Edits to a nanobody against an FBD domain-containing protein

The target was an FBD domain-containing protein from Coriobacteriia.

Target sequence: MALLERSESYGELQRVVDYLYKNARIVERLDVILAAETFDICADLREIVDLLPPGAYTRVALCVQLNSSIAGHGWGYTYGTVE

Starting nanobody, numbered sequentially along the chain: EVQLVESGGGLVQPGGSLRLSCAASGFTFDSNDVIHWVRRAPGKGEELVARIKLKDGSTYYADSVKGRFTISADISKNTAYLQMNSLRVEDTAVYYCARVNPNPPPDDPDAGLVHWGQGTLVTVSS

Predicted starting complex, target first:
Amino acid sequence: MALLERSESYGELQRVVDYLYKNARIVERLDVILAAETFDICADLREIVDLLPPGAYTRVALCVQLNSSIAGHGWGYTYGTVE
Amino acid sequence: EVQLVESGGGLVQPGGSLRLSCAASGFTFDSNDVIHWVRRAPGKGEELVARIKLKDGSTYYADSVKGRFTISADISKNTAYLQMNSLRVEDTAVYYCARVNPNPPPDDPDAGLVHWGQGTLVTVSS
């Protein structure tokens, strides 16, 4: 069993979430994709963002959706969850 | 009113060229802005076509357009451009520009907002 390590990209997705909701209550899927691209988040986390269903998201709803995908990949330790 | 307005779309034959413009009004592009072009074909999802970071001029292009499309910006004219050459039928879509500023001024009321245009239709057909 390999030693678990946090990625150098740990917390990158949280920065995207914090950015998007600084002055907005609801964001759309494309807003998340463009912010993620702008912040140059790593490929694994871009995959998490790409899995978002179409729609508009409150902060809580977006975090639930992203965390579900993170957990499905087994990445909670590696990349962290979002709030 | 803060707006992005796209223009330059239209009907063009395969192999032709178009230049799209994205003009900002109600605000001014600054060196931290990142401008994207996104397209949506009827009945299909969205595709990030290109983006330019105004800070250093670095660009990204989707593989589907690389070598054919060129993104640029002129801050003095408050406008970004997408030069589209060697157009193909599969390039038919509504093209949108979007602006993100990852490092906004401390008191910017628009921090965190993605600004979107209303779109311009490009149709490539014989």
């Amino acid at each position: 069993m390999a030693l678990l390590e946090r990625s150098e990209s740990y917390g990158e997705l949280q920065r995207v979430v914090d950015y998007l909701y600084k002055n907005a209550r609801i964001v759309e899927r494309l807003d998340v994709i463009l912010a993620a691209e702008t912040f140059d988040i790593c490929a694994d986390l871009r995959e998490i963002v790409d899995l978002l269903p179409p729609g508009a998201y409150t902060r809580v709803a977006l975090c639930v959706q992203l965390n579900s995908s993170i957990a499905g990949h087994g990445w909670g330790y590696t990349y962290g969850t979002v709030e | 009113e803060v707006q992005l307005v796209e223009s330059g779309g239209g009907l063009v034959q395969p192999g032709g060229s178009l230049r799209l413009s994205c003009a900002a009004s109600g605000f001014t592009f600054d060196s931290n802005d990142v401008i994207h072009w996104v397209r949506r074909a009827p009945g299909k999802g969205e595709e990030l076509v290109a983006r330019i970071k105004l800070k250093d001029g670095s660009t990204y292009y989707a593989d589907s357009v690389k070598g054919r499309f060129t993104i640029s910006a002129d801050i003095s004219k408050n406008t970004a451009y997408l030069q589209m050459n060697s157009l193909r039928v599969e390039d038919t879509a509504v093209y949108y520009c979007a602006r993100v500023n990852p490092n906004p001024p401390p008191d910017d009321p628009d921090a965190g907002l993605v600004h979107w245009g209303q779109g311009t239709l490009v149709t490539v057909s014989s």

All structures and binding outcomes described here were predicted by computation, and none was measured.

1. The first design combined K53R in CDR2 with G112F in CDR3 and was predicted to impair binding. In the starting nanobody, Lys53 formed a salt bridge with target Asp40, while Gly112 grazed target Tyr19 and Leu20. Although arginine preserved the charge, the variant could not be placed reliably, leaving the cause unclear. The start remained the running best.

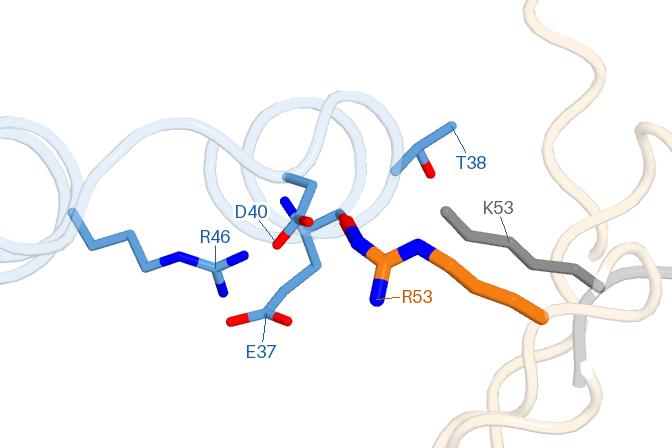
K53R with target Glu37, Thr38, Asp40 and Arg46; close-ups show old side chains in gray, new ones in orange and target residues in blue. These views use one predicted model apiece and draw its polar contacts as dashes; some don't hold up in repeat predictions, and the text doesn't count them.

2. Together, R51F, P102N, P109L and D110T were predicted to impair binding greatly. Arg51 in CDR2 had made a salt bridge with target Glu37. In CDR3, Pro102 had rested against target Thr38 and Phe39, with Pro109 and Asp110 only brushing Asn23. No dependable pose emerged, perhaps because a charge pair and a nonpolar contact were disturbed at once.

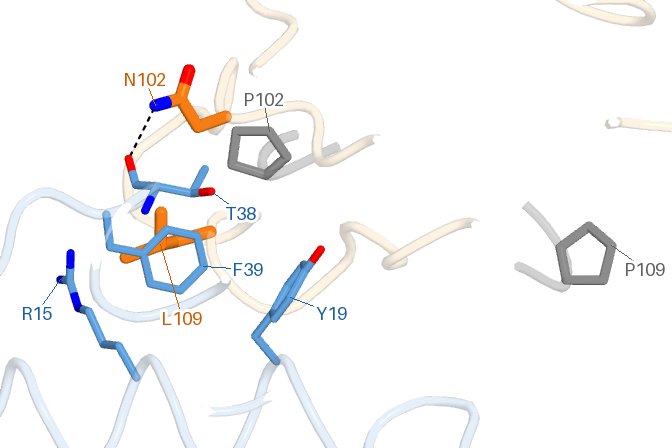
P102N and P109L with target Arg15, Tyr19, Thr38 and Phe39.

3. R51Y with V100L was predicted to impair binding severely. Tyrosine could not reproduce the ionic pairing of Arg51 with target Glu37, while leucine enlarged a CDR3 side chain lying against target Tyr19 and Thr38. The new contacts were uncertain, and the two effects could not be separated.

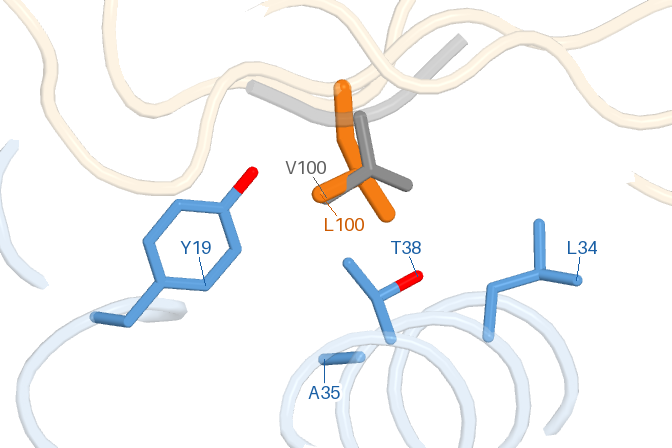
V100L with target Tyr19, Leu34, Ala35 and Thr38.

4. At the same positions, R51N and V100A were predicted to impair binding. Asparagine lacked the reach and charge that arginine offered target Glu37, and alanine presented less surface than valine to target Tyr19 and Thr38. Either might have contributed, but the complex was too uncertain to tell.

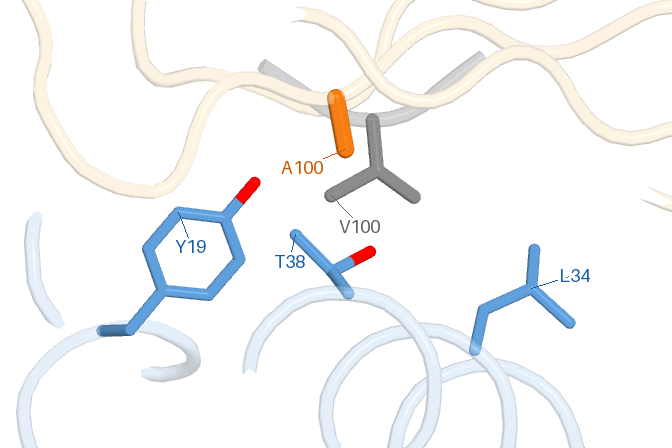
V100A with target Tyr19, Leu34 and Thr38.

5. The pair V34R and G112I was predicted to impair binding. Val34 in CDR1 had sat against target Thr38, where a long, charged arginine may have fitted poorly. Isoleucine added a branched side chain near target Tyr19 and Leu20, but no reliable arrangement showed its effect.

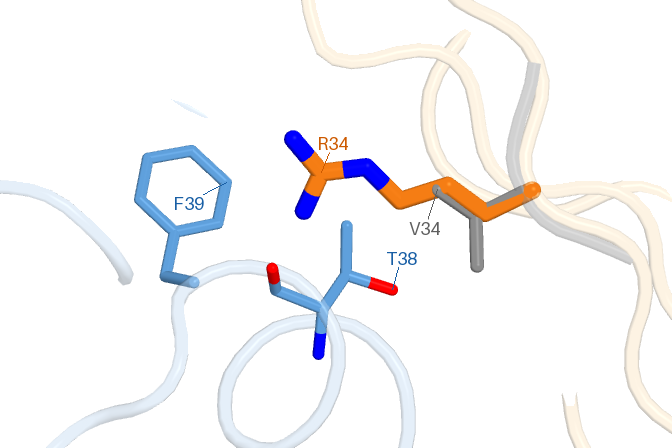
V34R, laid onto the earlier design's pose, with target Thr38 and Phe39.

6. Introducing G112M and V114Y into CDR3 was predicted to impair binding. Gly112 had made only glancing contact, whereas Val114 had packed against target Asp31. A tyrosine ring may have been hard to accommodate there, although the variant gave no trustworthy pose to support this.

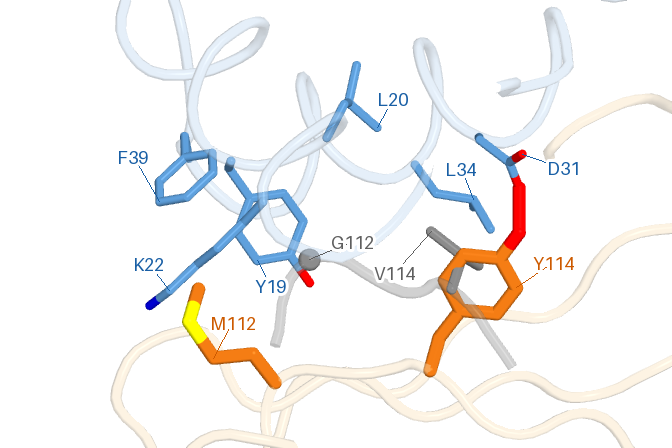
V114Y and G112M with target Tyr19, Leu20, Lys22, Asp31, Leu34 and Phe39.

7. R51H and V100D were predicted to impair binding sharply. Histidine, shorter and mostly neutral, was probably a poor substitute for arginine opposite target Glu37. Aspartate brought a charge to the spot where valine had met target Tyr19 and Thr38, and burying it would likely be costly. The nanobody's placement was unresolved.

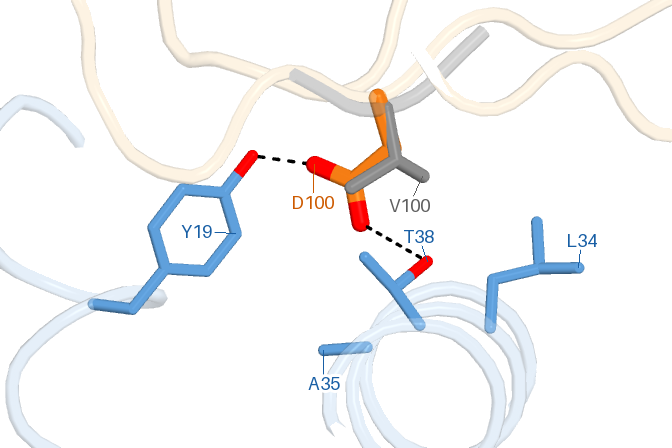
V100D with target Tyr19, Leu34, Ala35 and Thr38.

8. The CDR3 edits V100D, P102D, D110S and G112N were predicted to impair binding greatly. Val100 and Pro102 had together covered target Tyr19, Thr38 and Phe39, while the other two positions were peripheral. Carboxylates facing this uncharged patch were a plausible cause, though no firm pose was obtained.

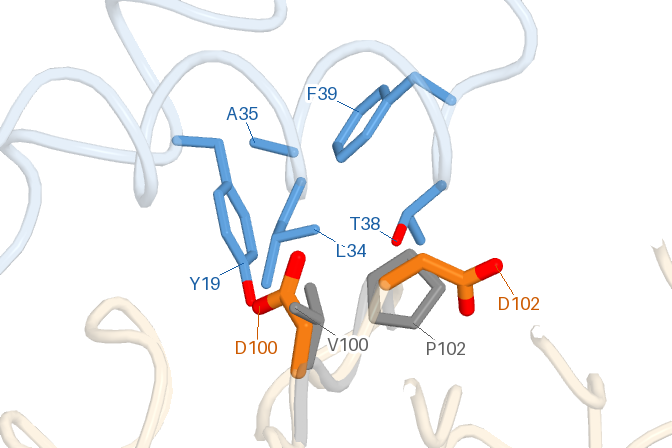
V100D and P102D, laid onto the earlier design's pose, with target Tyr19, Leu34, Ala35, Thr38 and Phe39.

9. A design carrying R51Y, D108L, P109Q and V114Y was predicted to impair binding severely. Binder Asp108 and Pro109 had made little or no contact, so losing the salt bridge to target Glu37 or the valine beside target Asp31 seemed likelier causes. The new contacts were undefined, and the start was still the running best.

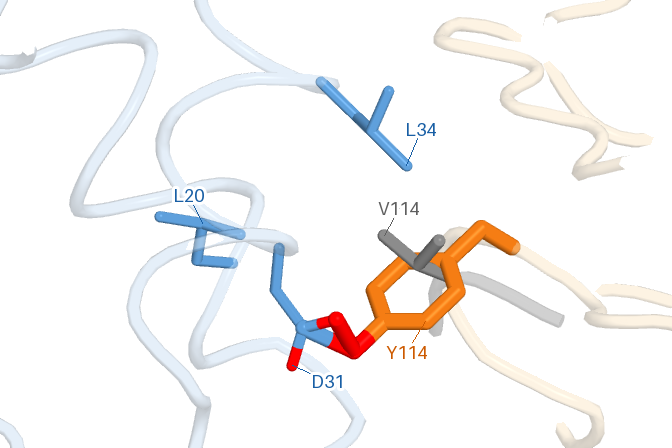
V114Y with target Leu20, Asp31 and Leu34.

10. D108E and D110G, both in CDR3, were predicted to improve binding and were carried forward. Position 108 had no lasting target contact before or after, and position 110 still only skimmed target Asn23. Binder Ala111 even lost its packing against target Lys22, so the contacts did not explain the gain.

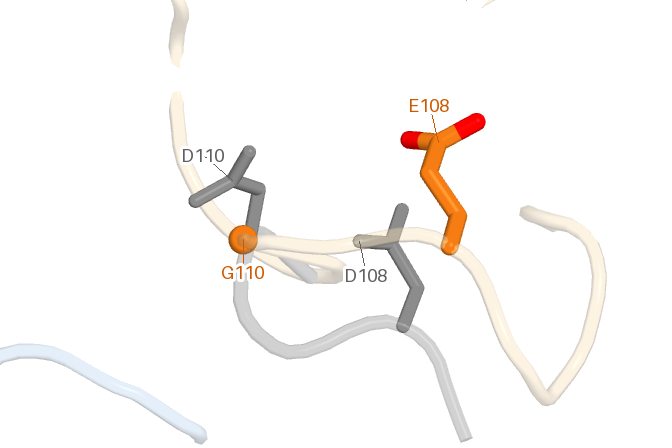
D110G and D108E, with no target residue close enough to be drawn.

11. Adding V34T, A111S, G112F and L113G was predicted to improve binding, giving a new running best. Phe112 lay against target Tyr19 and Lys22, where glycine had offered almost no surface. Gly113 gave up leucine's packing against target Asn23 and Ala24 but kept a backbone hydrogen bond to Tyr19. The backbone bond to target Asn23 passed from binder position 111 to Pro109. Thr34 retained contact with target Thr38, now joined by binder Lys53. The new aromatic ring may have outweighed the losses, but no edit was isolated.

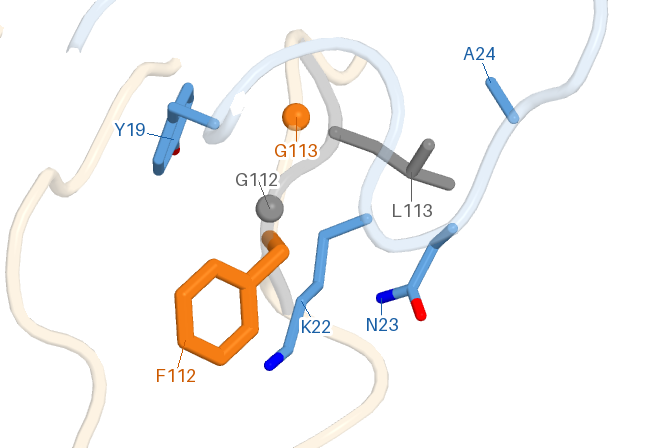
G112F and L113G with target Tyr19, Lys22, Asn23 and Ala24.

12. P102L and P106S were predicted to improve binding, and both were kept. Leu102 preserved proline's contacts with target Thr38 and Phe39 and also reached Tyr19, suggesting that a longer nonpolar side chain suited this aromatic patch. Position 106 had no persistent contact in either form. Elsewhere, target Leu34 exchanged contact with binder Val100 for Val114, and binder Pro109 lost its bond to target Asn23.

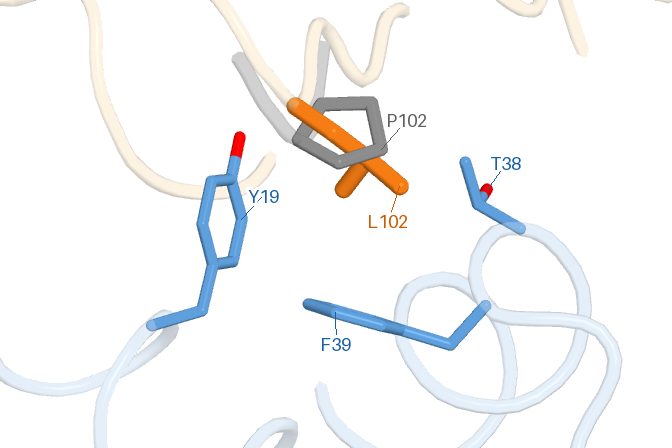
P102L with target Tyr19, Thr38 and Phe39.

13. With K53R and G110N, binding was predicted to stay about the same, and neither edit was adopted. Arg53 kept lysine's salt bridge to target Asp40 and hydrogen bond to the Thr38 backbone, adding one to the Glu37 backbone. Lost packing against Thr38 and proximity to positively charged target Arg46 may have offset this. Asn110, like glycine, only grazed target Asn23.

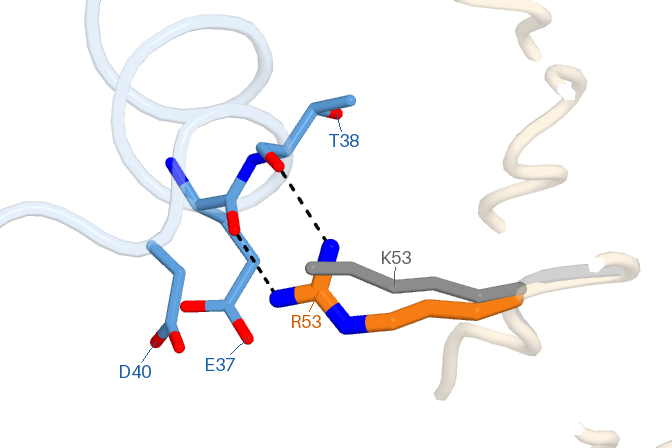
K53R with target Glu37, Thr38 and Asp40.

14. V100I with the reversion F112G was predicted to impair binding and was dropped. Ile100 extended valine's contacts with target Tyr19 and Thr38 to Leu34 and Ala35, and binder Ser111 gained a backbone bond to target Asn23. However, the ring covering target Tyr19, Lys22 and Asn23 was gone, and binder Val114 lost its packing against Leu34. These losses probably dominated.

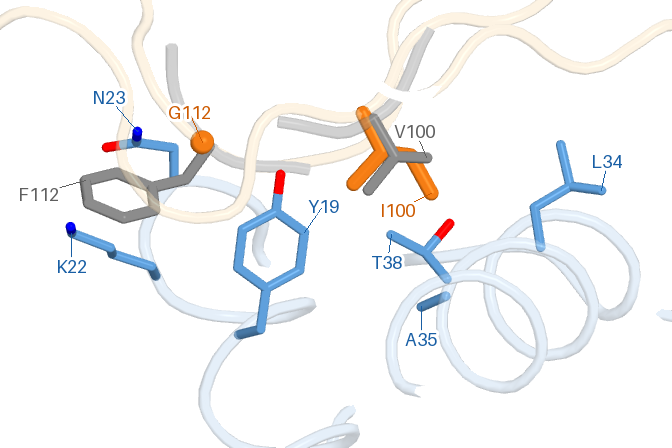
V100I and F112G with target Tyr19, Lys22, Asn23, Leu34, Ala35 and Thr38.

15. Combining T34L with K53Y was predicted to impair binding greatly, so the running best stood. Binder Leu34 still met target Thr38, but Tyr53 made no stable contact, forfeiting lysine's salt bridge to target Asp40 and its hydrogen bond and packing with Thr38. This seemed the likeliest cause. Binder His36 and Leu102 also lost packing against target Glu37 and Tyr19, respectively.

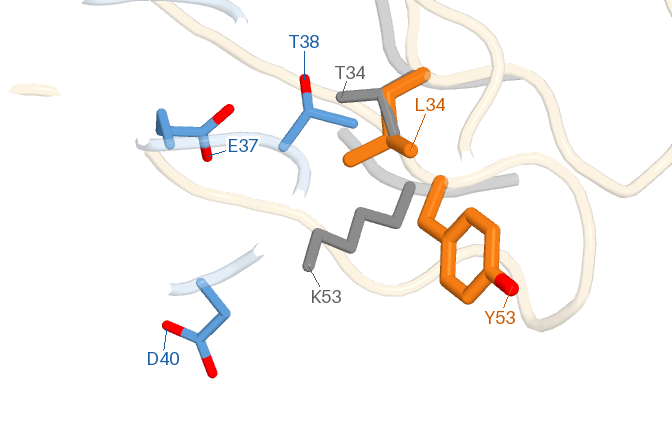
K53Y and T34L with target Glu37, Thr38 and Asp40.

16. The reversion T34V together with V100T was predicted to improve binding, and both were retained. Thr100, similar in shape to valine, stayed against target Tyr19 and Thr38 and added a hydrogen bond to Thr38, a possible source of the gain. Binder Leu102 and Gly113 gained backbone hydrogen bonds to target Arg15 and Tyr19, respectively, and Pro104 replaced Leu102 against Tyr19. Meanwhile, target Thr38 lost its bond to binder His36 and its packing with Lys53, and Val34 touched it only lightly.

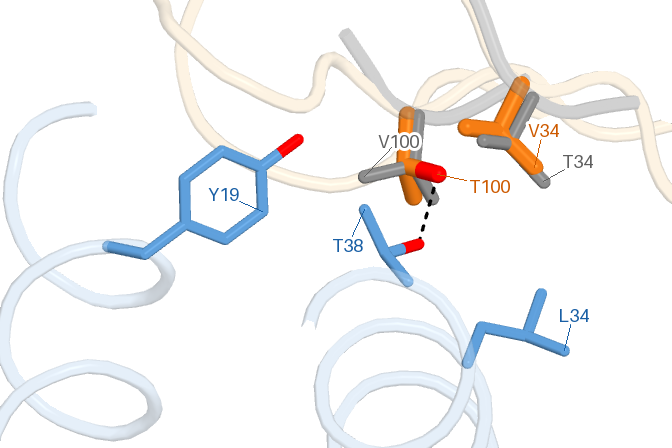
V100T and T34V with target Tyr19, Leu34 and Thr38.

Design 16 was the best overall. It carried V100T, P102L, P106S, D108E, D110G, A111S, G112F and L113G, all in CDR3, which together were predicted to improve binding greatly over the start, with a confidently modelled interface.

Final sequence: EVQLVESGGGLVQPGGSLRLSCAASGFTFDSNDVIHWVRRAPGKGEELVARIKLKDGSTYYADSVKGRFTISADISKNTAYLQMNSLRVEDTAVYYCARTNLNPPSDEPGSFGVHWGQGTLVTVSS

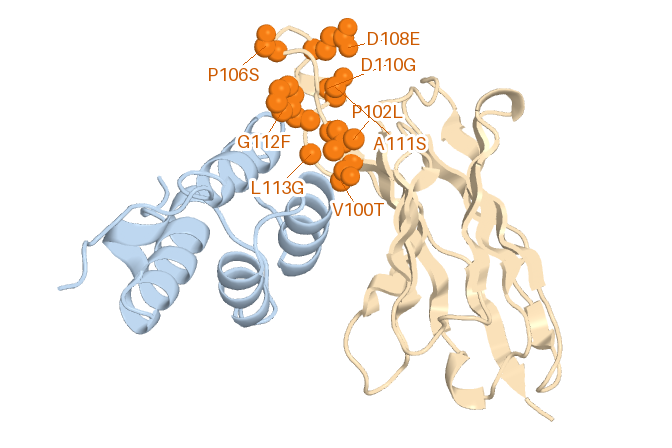
The final complex, with the target in pale blue, the binder in pale orange and side chains that differ from the start as orange spheres.

The predictions favored positive charges in CDR2: Arg51 opposite target Glu37, and lysine, or apparently arginine, at 53 opposite target Asp40. In CDR3 they favored a compact, hydrogen-bonding threonine at 100 against target Tyr19 and Thr38, a nonpolar leucine at 102 beside Thr38, and an aromatic Phe112 against Tyr19 and Lys22, followed by Gly113, whose backbone bonded to Tyr19. Binder His36, Val38, Val114 and Trp116 covered the hydrophobic patch formed by target Leu30 and Leu34, with Trp116 also hydrogen bonding to target Asp31. The predictions disfavored designs that removed the charge at 51 or 53, placed aspartate at 100 or 102, put tyrosine at 114 or returned Phe112 to glycine. Because edits always came in combination, each of these preferences remained an inference.